# Redesigning a nanobody against 3-phosphoglycerate dehydrogenase

The target is 3-phosphoglycerate dehydrogenase from unclassified Candidatus Bathyarchaeota.

Target sequence: MRVLVCDPVKNVGIEMLREAGFEVDVRPEITPDQLSRVIRNYDVLIVRSRTKVTRQLIERAERLKVIGRAGVGLDNIDVEAAEKRGITVLNTPEAPADSTAELTIGLILALARKIPSADKSMKEGRWL

Starting nanobody, numbered sequentially: QVQLVETGGGLVQPGGSLKLSCAASGSTFNILSMGWYRQAPGKQRELVATMLIDGSIISEDSVKGRFTISRDNAKNTVYLQMNSLKPEDTAVYYCNAIQLLRRSLNYWGQGTQVTVSS

Predicted starting complex, target first:
């Protein structure tokens, strides 16, 4: 699975994803135009408050399965658009930034581990 | 919907111990995490400790070694054992659960007061 991290996240969070076998691209300065051109190549998008995940962006996503919001606020994400396309939106309760990012990534990893190991070799979309 | 009920709060002396319980009821399928946050007067609510569905634990550094989170899956209950309590641990402790439906949903208990005072 390929992960795009659009906002600054501590290296420990990135390493957790890579150790779990995810291909992780970290682009904390990605512009909206750059994001719209590459989003079709990613399965997971991780954002904080800076990156806007608009309906238009979601409509360009071809593989996206999860949007992880490291924080409680969802104002930067068109949740209705995501849900209509079957994209899971994960946010976390308000907490210090380090804890929020760690929890967001922990939830993504916990979901991946709960799905049978054959999911990597058989079918995507069977998260639960 | 998920309802969360905390018990176990109270007044203790510094160095004392308390054990908090949080029982989840209602539609408790697909709970991804259950855990504890706390909020002291005039401060931002902060994560204390939470346990994820895979058994992994995330906790605040200031409570590591003093607080232990555990669960009883048969009872849909999470516990927080608090040892070596300090005055700065004084806060309202809230149970939180994250449930995954079409998106993640957060549920909160009403909170239980923990006061550490001589």
């Amino acid at each position: 699975m390929r992960v795009l991290v659009c906002d600054p996240v501590k290296n420990v969070g990135i390493e957790m994803l890579r150790e779990a076998g995810f291909e992780v691209d970290v682009r904390p300065e990605i512009t909206p135009d750059q994001l719209s051109r590459v989003i079709r190549n990613y399965d997971v998008l991780i954002v904080r408050s800076r990156t806007k995940v608009t309906r238009q962006l979601i409509e360009r996503a071809e593989r996206l399965k999860v949007i992880g919001r490291a924080g409680v606020g969802l104002d930067n994400i068109d949740v209705e658009a995501a849900e209509k396309r079957g994209i899971t939106v994960l946010n976390t309760p308000e907490a210090p930034a380090d804890s929020t990012a760690e929890l967001t990534i922990g939830l993504i990893l916990a979901l991946a581990r709960k799905i049978p190991s054959a999911d990597k070799s058989m079918k995507e979309g069977r998260w639960l | 919907q998920v309802q969360l009920v905390e018990t176990g709060g109270g007044l203790v002396q510094p160095g004392g111990s308390l054990k908090l319980s949080c029982a989840a009821s209602g539609s408790t399928f697909n709970i991804l995490s259950m855990g504890w946050y706390r909020q002291a007067p005039g401060k931002q609510r902060e994560l204390v400790a939470t346990m994820l569905i895979d058994g992994s634990i995330i906790s605040e550094d200031s409570v590591k070694g003093r607080f232990t989170i555990s669960r009883d899956n048969a009872k849909n209950t999470v516990y927080l054992q608090m040892n070596s309590l300090k005055p700065e641990d004084t806060a309202v402790y809230y149970c939180n659960a994250i449930q995954l439906l079409r998106r993640s949903l957060n549920y909160w208990g009403q909170g239980t007061q923990v006061t550490v005072s001589s």

All structures and effects described here come from computation, not from experiment.

## Round 1: D54I, R103Q and S104K

Swapping D54I in CDR2 with R103Q and S104K in CDR3 gives a large predicted loss against the starting design. Originally, binder D54 and R103 form salt bridges with target R113 and E83, while S104 hydrogen-bonds to target V89 and N91. The variant cannot be placed reliably on the target, so its contacts are unknown. Replacing these polar anchors together is probably too disruptive, and the start remains the incumbent.

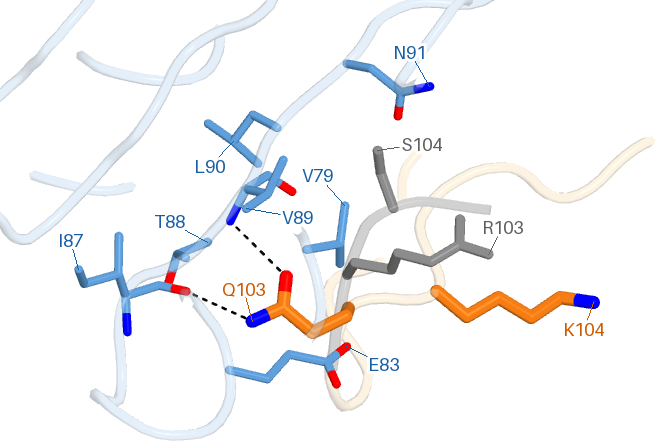
R103Q and S104K near target E83, V89 and N91, with old side chains gray, new ones orange and target residues blue. Each close-up shows one of several predicted models, with close polar atoms joined by dashes; the text goes by what most predictions agree on, which may be fewer bonds.

## Round 2: I53R

With I53R in CDR2, predicted affinity is essentially unchanged. The isoleucine rests against target K114, whereas the arginine finds no lasting partner. That contact seems dispensable, but the swap offers no advantage and is dropped.

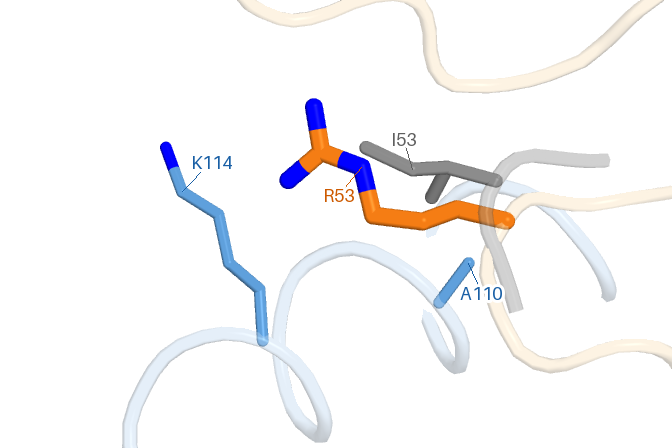
I53R beside target A110 and K114.

## Round 3: S33T and L100M

Pairing S33T in CDR1 with L100M in CDR3 is expected to reduce affinity. Binder residue 33 only grazes target L107 as serine, and L103 too as threonine. The methionine keeps the leucine's contact with target L111 but trades T88 for L90. Other contacts shift in both directions, leaving the cause unclear. Neither swap is kept.

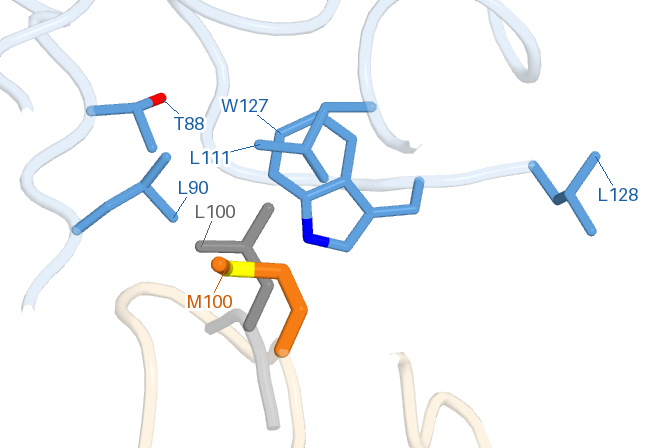
L100M among target T88, L90 and L111.

## Round 4: F29S, L52F and L105E

The variant with F29S in CDR1, L52F in CDR2 and L105E in CDR3 is predicted to bind more tightly. Binder positions 29 and 105 lack stable target contacts before and after. At 52, leucine meets target G106 and A110, and phenylalanine extends this to L103 and L107.

Glycine and alanine leave room on a helix surface, so a broad ring can plausibly lie there and reach the neighboring leucines. Binder E60 also gains a hydrogen bond to target S99. L52F is the likeliest contributor, though it is not tested alone. All three swaps enter the new incumbent.

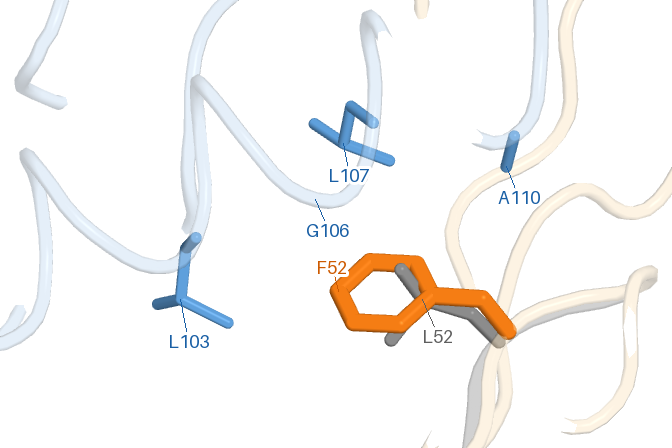
L52F against target L103, G106, L107 and A110.

## Round 5: L100M

On its own, L100M in CDR3 is expected to make a weaker binder. The incumbent's leucine touches target T88, and methionine adds L90, while binder L32 picks up target L111. Extra contacts do not explain a loss, although immobilizing a more flexible side chain may carry a cost. This swap could also account for round 3. Leucine stays.

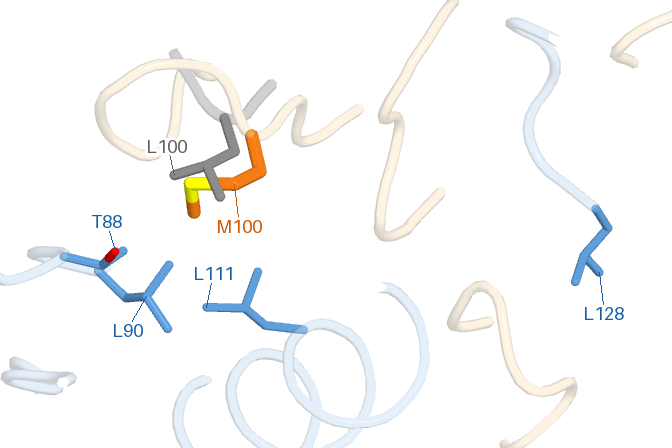
L100M near target T88, L90 and L111.

## Round 6: T50L, L101H and S104N

Predicted affinity falls steeply when T50L in CDR2 joins L101H and S104N in CDR3. Binder position 50 goes from brushing target L103 to lying against it, and 101 stays unengaged. N104 keeps the serine's hydrogen bonds to target N91 but loses the backbone pairing with V89. Binder R103 also slips off V89.

The larger side chain at 104 may push CDR3 from the target strand, though the leucine at 50 could also be responsible. The incumbent stands.

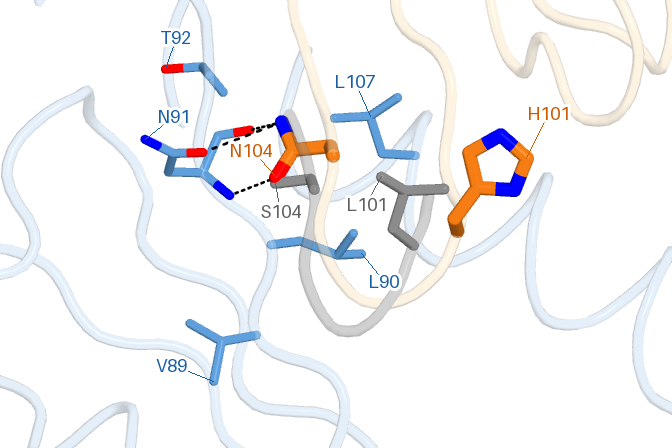
S104N and L101H near target V89, L90 and N91.

## Round 7: R102K

R102K in CDR3 produces no clear change in predicted affinity. Lysine still touches target E83 but lacks the arginine's salt bridge, and binder E60 loses its hydrogen bond to target S99. Neither interaction appears essential while the positive charge is retained. The incumbent keeps its arginine.

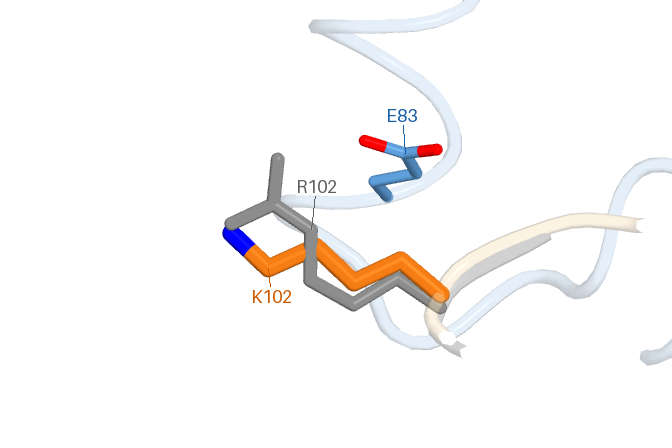
R102K beside target E83.

## Round 8: R103T

Next door in CDR3, R103T brings a predicted loss. The arginine lays its long chain against target V79 and V89 and forms a salt bridge with E83. Threonine, short and uncharged, only skims all three. The site seems to reward both reach and charge, so R103 stays.

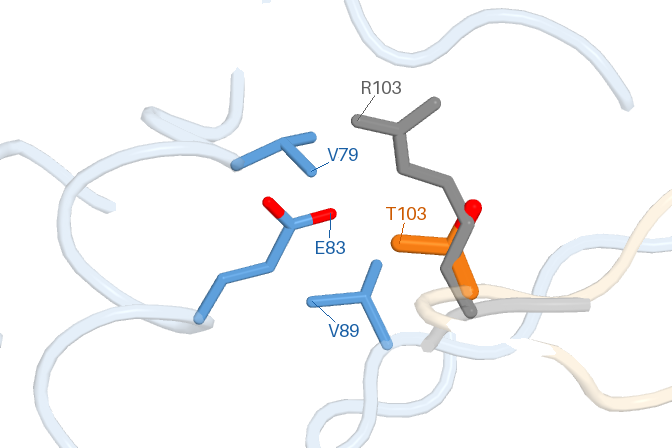
R103T facing target V79, E83 and V89.

## Round 9: T50F

With T50F in CDR2, the nanobody is predicted to bind far more weakly. The ring makes fuller contact with target L103 than threonine does, and binder I58 and I98 now meet that leucine too. Yet binder R103 loses target V89, as it did with T50L in round 6. Bulk at 50 may alter how the nanobody sits, at CDR3's expense. The swap is discarded.

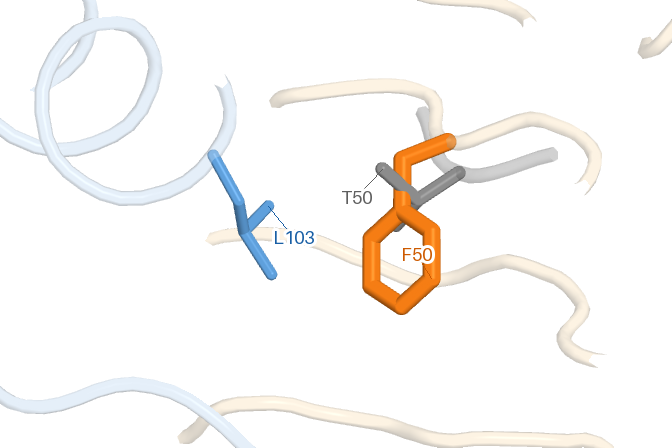
T50F next to target L103.

## Round 10: D54K, N96F and N106L

Combining D54K in CDR2 with N96F and N106L in CDR3 is expected to reduce affinity. Binder D54 touches target A110 and pairs with R113, whereas lysine loses both and merely grazes M122 and K123. Both replaced asparagines contact target P93. F96 adds target L103, and L106 adds V72, N91 and T92.

Putting a positive charge near the target's arginine may outweigh the extra packing, but the effects cannot be separated. The incumbent is unchanged.

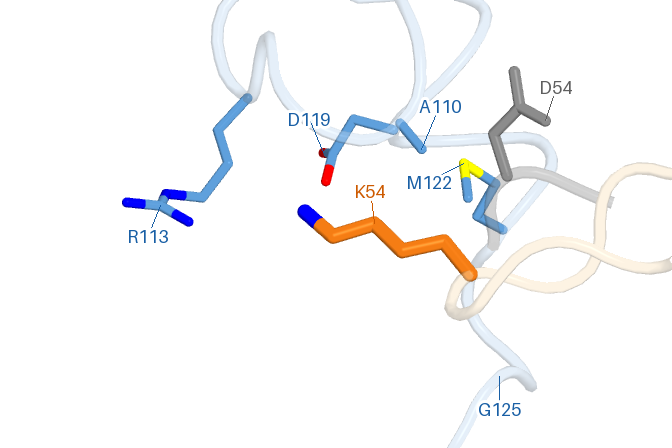
D54K near target A110, R113 and M122.

## Round 11: D54L, I98F and R103L

A large predicted loss follows D54L in CDR2 with I98F and R103L in CDR3. Binder L54 and L103 still touch target R113 and E83, respectively, but cannot form salt bridges. F98 keeps target L107 and exchanges P93 for L90. Binder S104 also loses its backbone pairing with target V89.

As in round 1, stripping out polar anchors probably costs more than new packing can repay. None of these swaps survives.

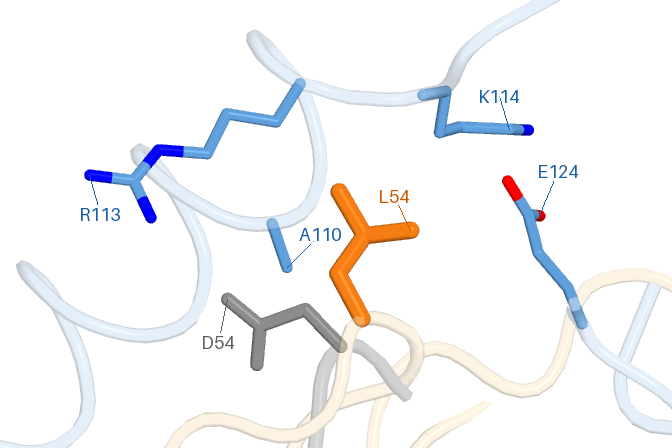
D54L beside target A110 and R113.

## Round 12: N106I

N106I in CDR3 is expected to enhance affinity. Asparagine touches only target P93, while isoleucine spreads along N91, T92 and P93. Binder T50 also settles against target L103.

A branched hydrophobic side chain seems to suit this proline-containing loop. Leucine made similar contacts in round 10, where the accompanying swaps may have masked a benefit. This variant becomes the incumbent.

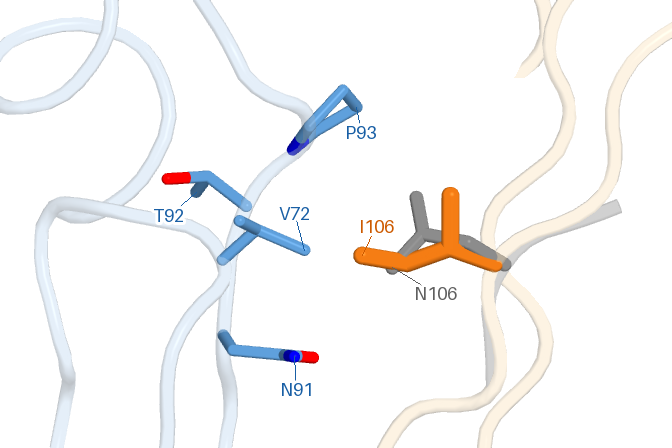
N106I along target N91, T92 and P93.

## Round 13: S33T and L101R

Predicted affinity rises with S33T in CDR1 and L101R in CDR3. Binder residue 33 just brushes target L107 in either form, and neither residue at 101 holds a target contact. Binder T50 loses its packing against target L103, as does L100 against T88 and L111. The contacts do not explain the result, and neither swap can be credited alone. Both are carried forward.

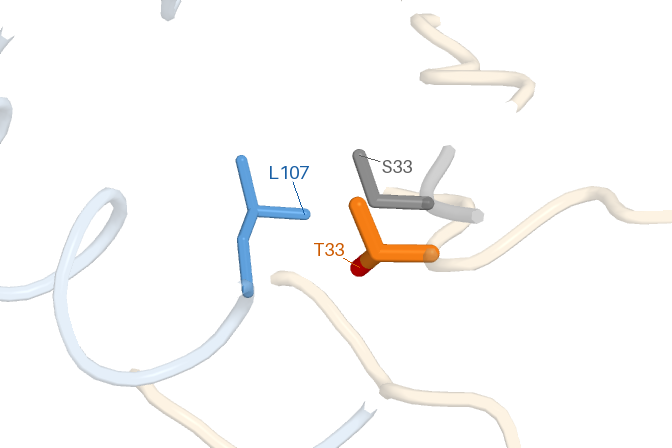
S33T near target L107.

## Round 14: N30G and R103N

With N30G in CDR1 and R103N in CDR3, the design is expected to be a weaker binder. Glycine gives up most of binder N30's contact with target M122. N103 hydrogen-bonds to target E83 and the V89 backbone, but loses the arginine's salt bridge and its reach to V79. Neutral hydrogen bonds seem a poor substitute, consistent with round 8, although N30G may contribute. The incumbent holds.

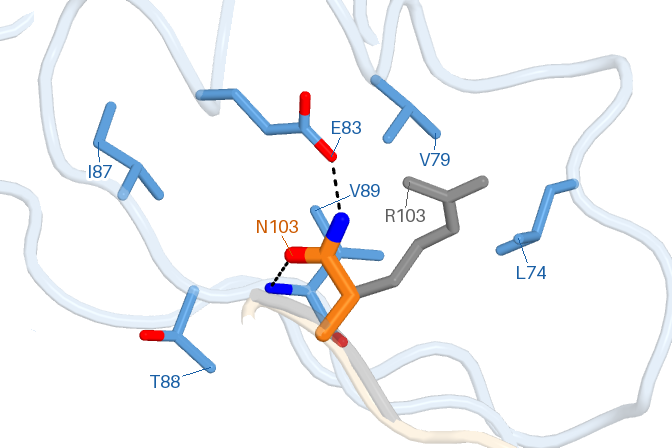
R103N among target V79, E83 and V89.

## Round 15: S104D

S104D in CDR3 is expected to reduce affinity sharply. Aspartate retains contact with target L90 and a hydrogen bond to the N91 backbone, but loses the serine's other bond to N91 and the backbone pairing with V89. Asparagine broke the same pairing in round 6, suggesting that there is little room here, and burying a charge may add to the cost. Serine stays.

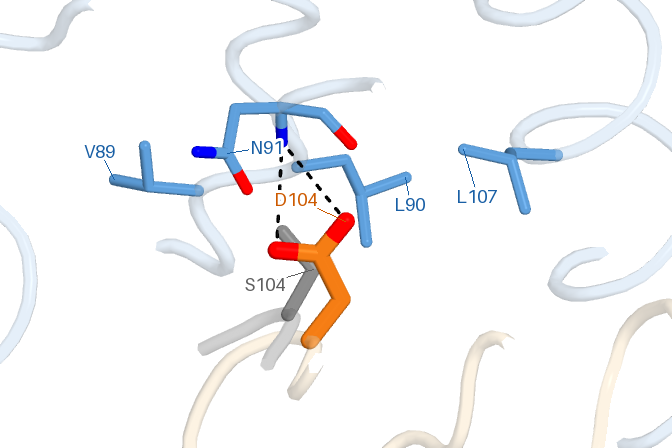
S104D beside target V89, L90 and N91.

## The final design

The best design is the incumbent from round 13, carrying F29S, S33T, L52F, L101R, L105E and N106I. Its interface is modelled with confidence, and it is predicted to bind far more tightly than the start.

Final sequence: QVQLVETGGGLVQPGGSLKLSCAASGSTSNILTMGWYRQAPGKQRELVATMFIDGSIISEDSVKGRFTISRDNAKNTVYLQMNSLKPEDTAVYYCNAIQLRRRSEIYWGQGTQVTVSS

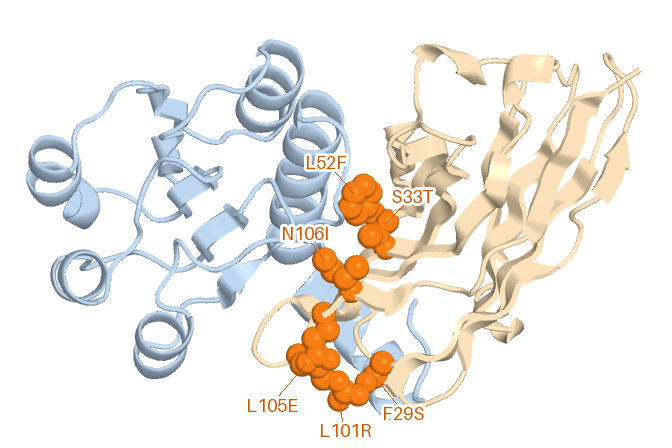
The final complex, with the target pale blue, the binder pale orange and side chains that differ from the start as orange spheres.

## What this target wants from a binder

The predictions favor a CDR3 held closely against the target strand around V89. That calls for a small serine at binder 104, preserving the backbone pairing, and a long, positive arginine at 103, spanning target V79, V89 and E83. Binder 102 accepts arginine or lysine.

They also favor hydrophobic cover in specific places: isoleucine at binder 106 over target N91 to P93, and probably phenylalanine at 52 over target G106, L107 and A110. Binder Y37, I98 and W108 help surround target P93.

The models disfavor bulk at binder 50, methionine at 100, short neutral residues at 103 and larger ones at 104. Aspartate is the cautious choice at 54, although it is only ever replaced alongside other swaps and its salt bridge is not a steady feature of the final model. Throughout, added packing tends to go with a predicted loss when CDR3's hold on target V89 loosens.